Scientist: Our target is a bacterial cupin type-2 domain-containing protein. Where does our 79-residue minibinder meet it?

Colleague: On a target helix and the loops and strand nearby. Every structure and binding verdict here is computed from a modelled interface, not measured.

Scientist: The target sequence is: MRRIITGHNSEGKSVVKIDDGPSRSVGEEVGGLFEIWSTDDSSVDSTDSIDRADTDIVLSPSPGGSKFRYFRINPTPEGIPAEMLEELAAQAFQSIGAEHERVDTTRHPTMHKTKTIDYIILLEGDVTLLLDDDEVKLQPFDVVVQRGTNHAWINNGSEPALFIAVLIDANIKE

The starting binder is: MTVEEIFEKIKKYVKENGLELSDEEMKDIYNALENIFKKPGDKYAEAIKVLANDPYGIIYVINFLLAKAGRKPFREYNF

A model of the two together, with the target as the first chain:
Amino acid sequence: MRRIITGHNSEGKSVVKIDDGPSRSVGEEVGGLFEIWSTDDSSVDSTDSIDRADTDIVLSPSPGGSKFRYFRINPTPEGIPAEMLEELAAQAFQSIGAEHERVDTTRHPTMHKTKTIDYIILLEGDVTLLLDDDEVKLQPFDVVVQRGTNHAWINNGSEPALFIAVLIDANIKE
Amino acid sequence: MTVEEIFEKIKKYVKENGLELSDEEMKDIYNALENIFKKPGDKYAEAIKVLANDPYGIIYVINFLLAKAGRKPFREYNF
């Protein structure tokens, strides 16, 4: 995963500021999050040169902010007891500051929502988007606009699934 | 399967996949596994036996045992 971050030099000309891998990653052993860029609020100045993705990984952006990342979901092994998977999912969400973003897990242990609008592209894999009342089978290059809705991602395949996503802090009404 | 057989599978997985676990973390994994298997009626013992034989299951066992030992089950990487 390569990220190119542009900016301006001291003469005001456009240049590459960062040409490297993701700023941070977590949970690569089970898939992972791979952080590309982050903004703290909607008033970001184009001269701001700080790599705000270079910090402890949390799921959701700060108020007015955004997060840009890859996320990867490995296949879930068959035969995991529901109770064990529930416990592991709770720990995973806690580890990325998202324990309060979990919802009723009756349908799936990873059911959650964020107070965000998300632009999501499936790049690779066989995935079902699980909602409260719907299921959507995705193909690579299908796009999803997640509007603060309860959801889970289910990897139906035998290989890792890869997504790219932008999470934008939003006023999500109940 | 015995605790020793499961722990050998864990060690093999750690080595083959290049997981950076300290000797202290590996000791904590073993102790957590042993504690689960010595408790009469422990609900996770049978699940761990099944998962230890699954190509994607052993990492769930490792992360579960790390959490039981009071350690973080995921690691953060800088690139």

Each mutant is built on the incumbent, our best design so far, and swaps always name binder residues. True or false: Leu19→Lys/Tyr44→Asn would outperform the starting binder.

Colleague: False, it is predicted to underperform. Loop residue Leu19 originally grazes target Glu29, while Tyr44, in the third helix, rests on target Met84. Both swaps give up nonpolar character, which may matter, but the mutant has no reliable pose from which to read new contacts.

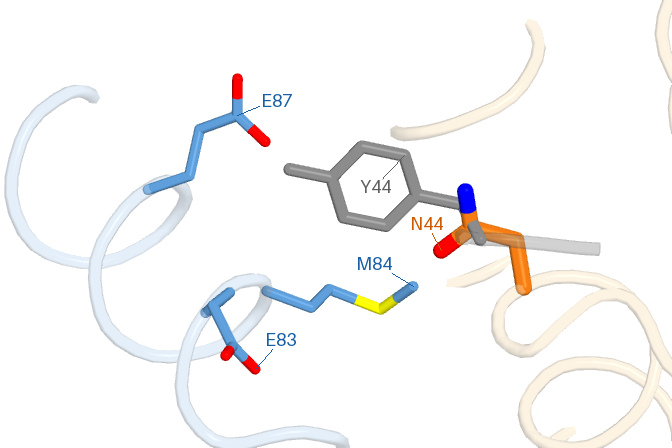
Tyr44→Asn near target Glu83, Met84 and Glu87, with the old side chain gray, the new one orange and target residues blue. These views use one predicted model apiece and draw its polar contacts as dashes; a bond that most other predictions lack is treated as absent in the text.

Scientist: Weaker or stronger: the binder with Phe64→Tyr/Arg75→Pro/Glu76→Met?

Colleague: Stronger, by prediction, so it becomes the incumbent. In the binder's tail, Glu76 forms a salt bridge with target Arg24 but sits near the like-charged target Asp56. Met76 instead packs against target Val30 and Leu88, plausibly a better home for a nonpolar chain. Position 75 makes only light contact either way, and Tyr64, in the fourth helix, keeps target Met84 but loses Leu88. The whole pose shifts, so no single swap earns the credit.

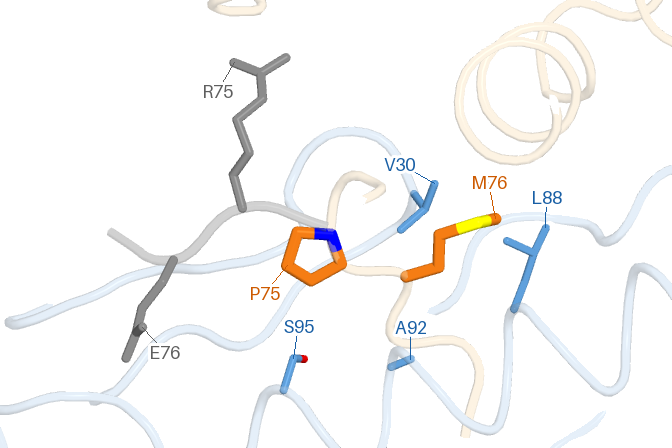
Glu76→Met and Arg75→Pro near target Val30, Leu88, Ala92 and Ser95, with the old binder laid onto the new pose.

Scientist: Can you tell me whether binding gets worse or better with Pro73→Ser/Tyr77→Glu?

Colleague: Most likely neither, the predictions say. Loop position 73 brushes target Gln91 either way. Tyr77 lies against target Val26, Gly27, Leu33, Ala92 and Ile96 and hydrogen-bonds to Ser95, whereas glutamate makes only glancing contacts. Binder Lys68 regains a salt bridge to target Glu87, which might offset the loss.

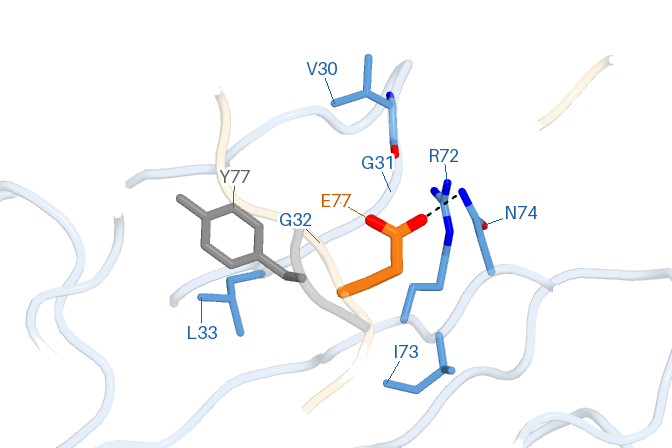
Tyr77→Glu near target Val30, Gly32, Leu33 and Arg72.

Scientist: Relative to the incumbent, is Asp54→Glu/Asn78→His a tighter or a looser binder?

Colleague: Neither; predicted affinity is about level. Both acids at loop position 54 lean on target Pro77. In the tail, histidine turns asparagine's faint contact with target Thr110 into packing. Binder Phe79 gains a backbone hydrogen bond to target Trp153, but binder Tyr77 loses its bond to target Ser95, so the changes may cancel.

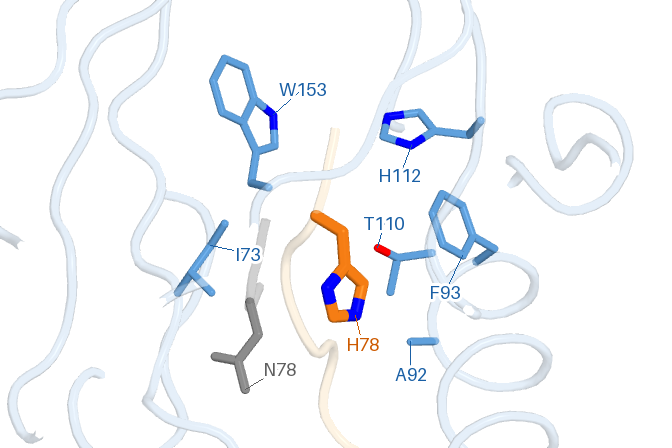
Asn78→His near target Ile73, Thr110 and Trp153, with the old binder overlaid on the new pose.

Scientist: True or false: Ile59→Phe/Met76→Trp would outperform the incumbent.

Colleague: False, the two are expected to tie. Position 59, in the fourth helix, covers target Glu29 and Val30 with either side chain. Trp76 keeps methionine's partners, adding target Ala92 and a backbone hydrogen bond to Ser95. The larger rings seem to fit without bringing a net benefit.

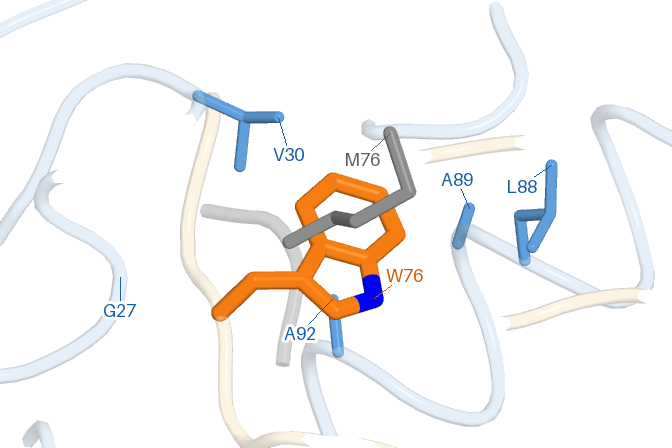
Met76→Trp near target Val30, Leu88 and Ala92.

Scientist: Weaker or stronger: Tyr13→His/Leu51→Trp/Tyr64→Asp?

Colleague: Neither, as modelled. Leu51, in the third helix, sits on target Pro77 and Ile80. Tryptophan covers target Gly79, Ile80 and Pro81 and hydrogen-bonds to the Glu78 backbone, but binder Tyr44 and Ala47 lose target Pro81, perhaps an even trade. Position 13, in the first helix, still skims target Glu29, and Asp64 retains target Met84.

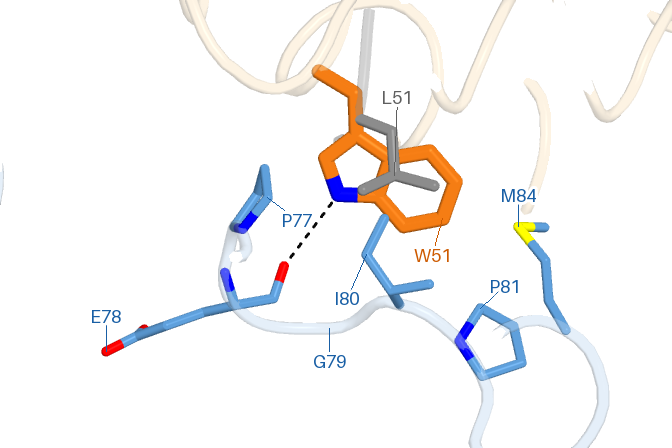
Leu51→Trp near target Pro77, Glu78, Ile80 and Pro81.

Scientist: Does binding get worse or better with Val50→Leu/Tyr77→Glu?

Colleague: Most likely neither, by prediction. Position 50, in the third helix, moves its slight contact from target Glu78 to Gly79. Glu77 again surrenders tyrosine's packing and only brushes target Ile73 and Asn74, while binder Lys68 again pairs with target Glu87. Despite its broad contact, Tyr77 appears replaceable in this incumbent.

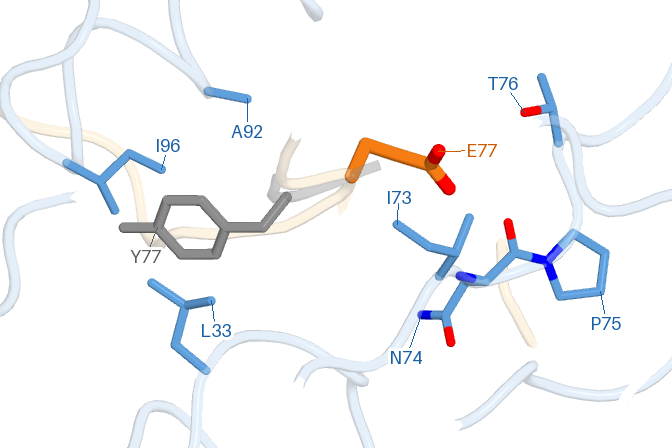
Tyr77→Glu near target Leu33, Ile73, Asn74 and Ile96.

Scientist: Is Asn63→Ile/Phe79→Leu tighter or looser than the incumbent?

Colleague: Neither; computed affinity is much the same. Ile63, in the fourth helix, packs against target Leu88, which asparagine hardly reaches. At the tail's tip, Leu79 keeps target Phe93 and Ile96 and exchanges Leu33 for Leu59. That greasy patch seems to accept either a ring or a branched chain.

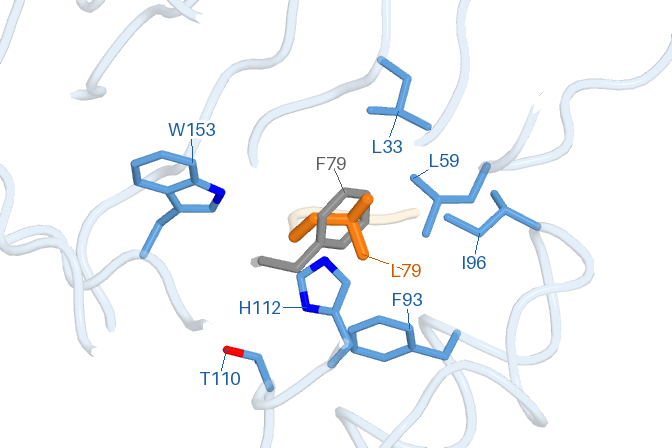
Phe79→Leu near target Leu33, Leu59, Phe93 and Ile96.

Scientist: True or false: Tyr77→Thr/Phe79→Tyr would outperform the incumbent.

Colleague: False, the prediction is a tie. Of tyrosine's partners, the smaller Thr77 keeps only target Leu33. Tyr79 leaves target Phe93 and Ile96 for Leu59 and Phe71, retains Leu33, and gains a backbone hydrogen bond to Trp153. The tail apparently has several comparable ways to settle.

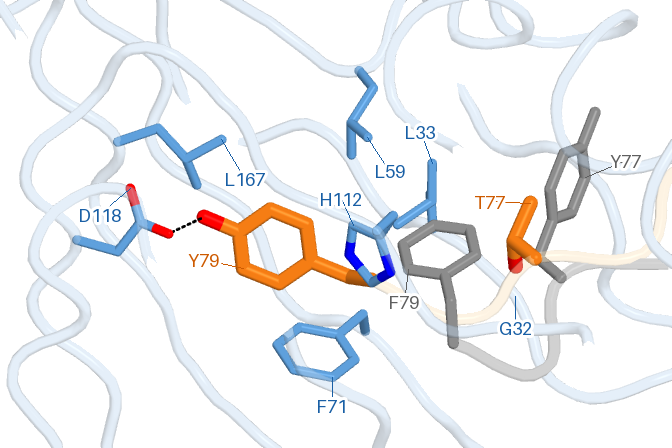
Phe79→Tyr and Tyr77→Thr near target Leu33, Leu59 and Phe71.

Scientist: Weaker or stronger: Leu19→Asn/Ile59→Tyr/Pro73→Tyr?

Colleague: Weaker, the prediction says. Leu19 packs against target Glu29 in the incumbent, but asparagine scarcely reaches it. Tyr59 keeps target Glu29 and Val30, and Tyr73 meets target Gln91 more fully than proline does. Meanwhile, binder Tyr77 and Phe79 both lose target Ile96. Lost packing may be the cost, though the responsible swap is unclear.

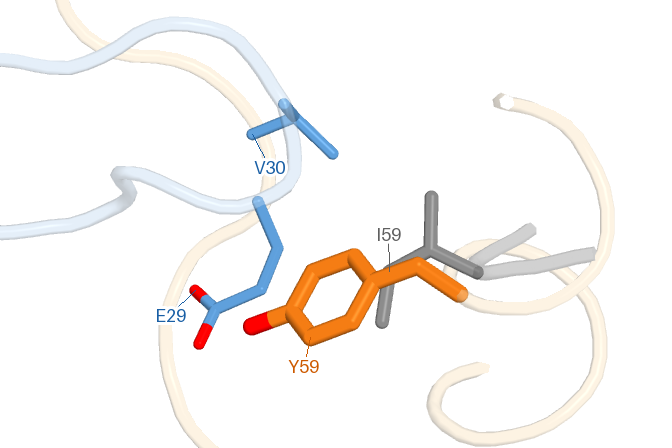
Ile59→Tyr near target Glu29 and Val30.

Scientist: Can you tell me whether binding gets worse or better with Leu51→Ile/Ala67→Glu?

Colleague: Probably neither, as modelled. Ile51 holds target Ile80 while trading Pro77 for Gly79. In the fourth helix, Ala67 just reaches target Gln91. Glutamate hydrogen-bonds to it but also approaches target Glu87, so repulsion between the acids may cancel the gain.

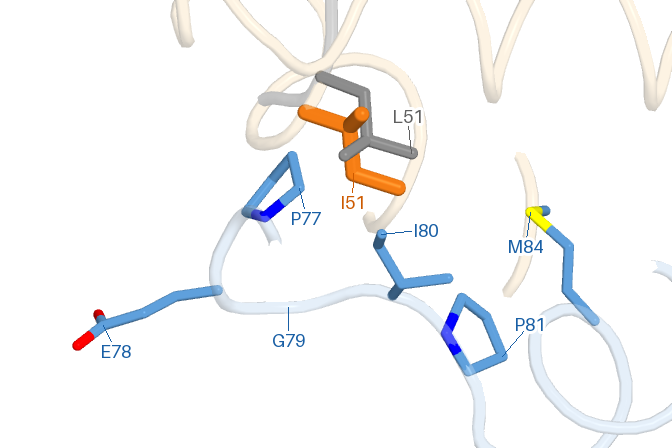
Leu51→Ile near target Pro77, Gly79 and Ile80.

Scientist: Relative to the incumbent, is Tyr44→Phe/Tyr64→Asp tighter or looser?

Colleague: Neither; expected affinity roughly matches. Phe44 keeps target Pro81 and Met84 and adds Glu83, while Asp64 still meets target Met84. Neither the hydroxyl at 44 nor the ring at 64 looks essential.

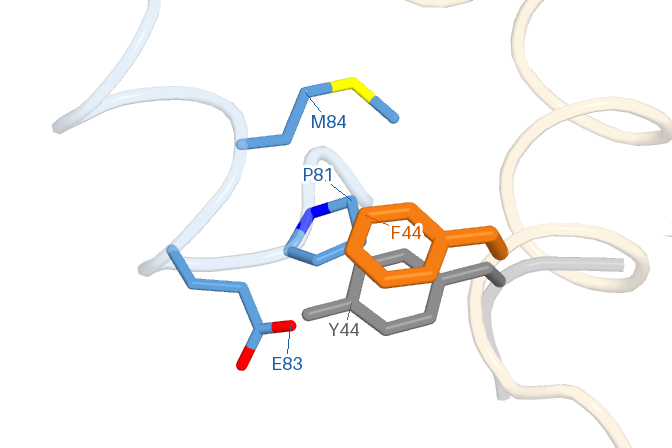
Tyr44→Phe near target Pro81, Glu83 and Met84.

Scientist: True or false: Ala67→Leu/Asn78→Leu would outperform the incumbent.

Colleague: True, by a large predicted margin, and it becomes the incumbent. Where polar Asn78 only skims the surface, Leu78 settles on Ala89 and Ala92 of the target helix. Leucine can cover those methyl groups without the cost of pulling an amide out of water, a plausible advantage. Leu67 extends alanine's light contact with target Gln91 to Glu87 and Leu88. Binder Tyr77 also shifts onto target Gly32 and Phe71, and binder Lys68 recovers its salt bridge. Either leucine, or both, could be responsible.

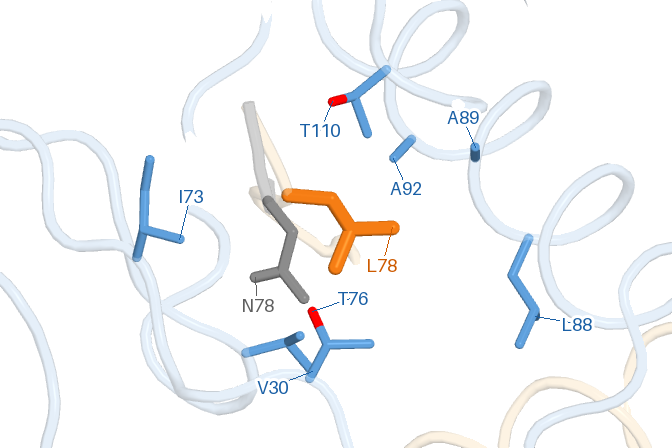
Asn78→Leu near target Leu88, Ala89 and Ala92.

Scientist: Weaker or stronger: Lys68→Arg/Met76→Arg?

Colleague: Neither, by prediction. Arg68, in the fourth helix, preserves the salt bridge to target Glu87. Arg76 abandons methionine's packing on target Val30 and Leu88 and merely grazes Ser95, and binder Leu78 loses both target alanines. New packing by binder Asn63 and Leu67 against target Leu88 may compensate.

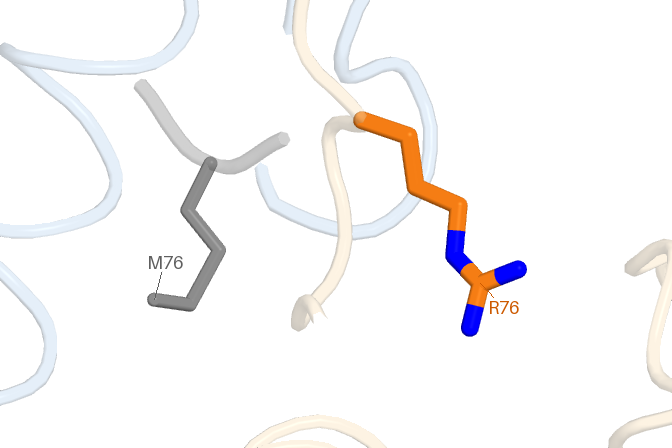
Met76→Arg, with the old binder laid onto the new pose and no target residue close enough to draw.

Scientist: Does binding get worse or better with Tyr44→Leu/Ala52→Val?

Colleague: Better, the prediction says, so this is the new incumbent. Tyr44 packs against target Pro81 and Met84 and hydrogen-bonds to Glu83, whereas leucine only brushes the first two. Position 52, also in the third helix, has no lasting target contact before or after. The contacts don't explain this gain.

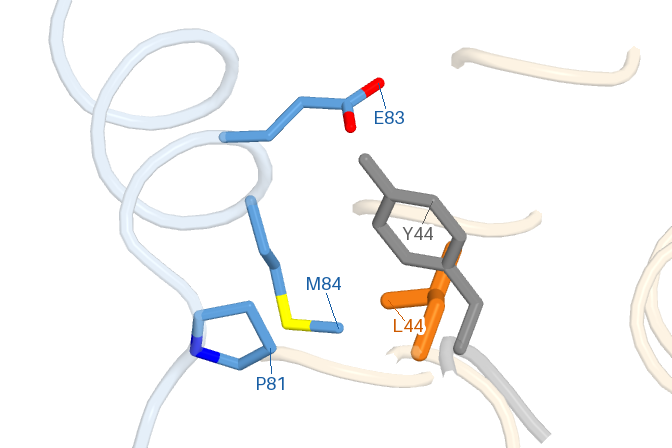
Tyr44→Leu near target Pro81, Glu83 and Met84.

Scientist: Is Glu20→Lys/Leu51→Phe tighter or looser than the incumbent?

Colleague: Far looser, as computed. Leu51 rests on target Pro77, Ile80 and Met84; phenylalanine spreads along the target loop from Pro77 to Pro81 but loses Met84. Bulk alone is a doubtful explanation, since tryptophan is tolerated there in an earlier mutant. Loop position 20 stays out of steady contact, yet its charge reversal could affect the binder itself. The two effects can't be separated.

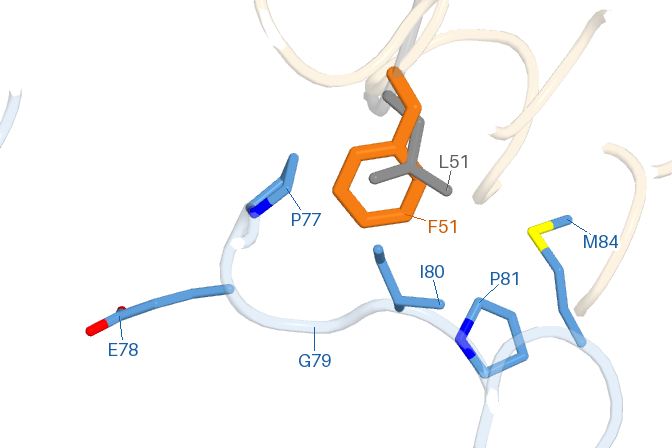
Leu51→Phe near target Pro77, Ile80, Pro81 and Met84.

Scientist: True or false: Tyr13→Asn/Phe74→Leu would outperform the incumbent.

Colleague: False, they are predicted to tie. Asn13 loses only a faint contact with target Glu29, and loop position 74 has no consistent target partner with either side chain. Both appear peripheral in this pose.

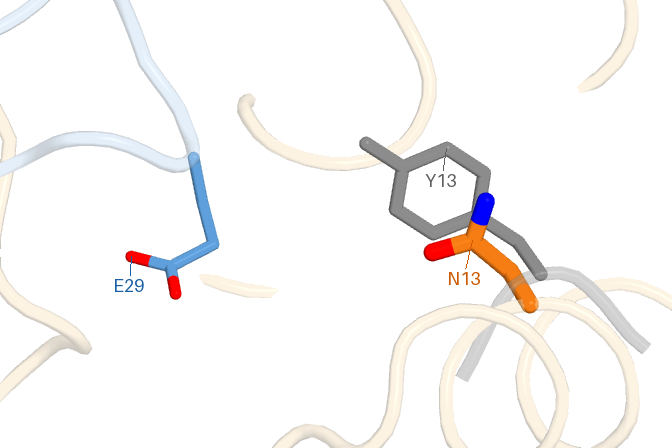
Tyr13→Asn near target Glu29.

Scientist: Which design is best overall?

Colleague: The incumbent, carrying Tyr44→Leu/Ala52→Val/Phe64→Tyr/Ala67→Leu/Arg75→Pro/Glu76→Met/Asn78→Leu. It is predicted to bind far better than the start, with a confidently modelled interface. Its sequence is: MTVEEIFEKIKKYVKENGLELSDEEMKDIYNALENIFKKPGDKLAEAIKVLVNDPYGIIYVINYLLLKAGRKPFPMYLF

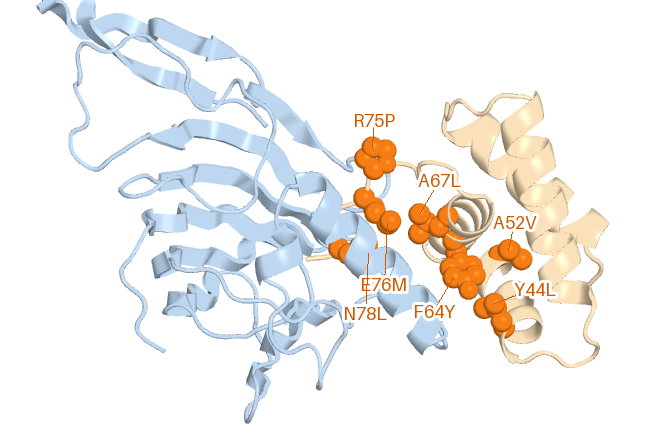
The final complex, with the target pale blue, the binder pale orange and side chains that differ from the start as orange spheres.

Scientist: What does this target want from a binder?

Colleague: The predictions favor a largely nonpolar tail. Binder Met76 covers target Val30, Leu88 and Gln91; binder Leu78 meets target Leu88 and Ala92; and binder Phe79 lies among target Leu59, Phe93 and Ile96. Binder Tyr77 reaches target Leu33, Phe71 and Ile73 and makes a backbone hydrogen bond with Val30. Individual side chains are negotiable, since even mutants with a charge at 76 or 77 can tie.

Elsewhere, the favored design puts aliphatic Leu51 and aromatic Tyr60 against target Pro77 and Ile80, Ile59 against target Val30, and Leu67 against target Gln91. Either lysine or arginine at binder position 68 pairs with target Glu87. Binder Leu44 and Val52 are favored together, for reasons the contacts leave open.

The predictions argue against Glu20→Lys/Leu51→Phe and suggest caution with polar replacements for binder Leu19, though those never appear alone. They also give no reason to add aromatic bulk merely to gain contacts: larger rings at binder positions 51, 59 and 76 appear only in mutants that tie or lose.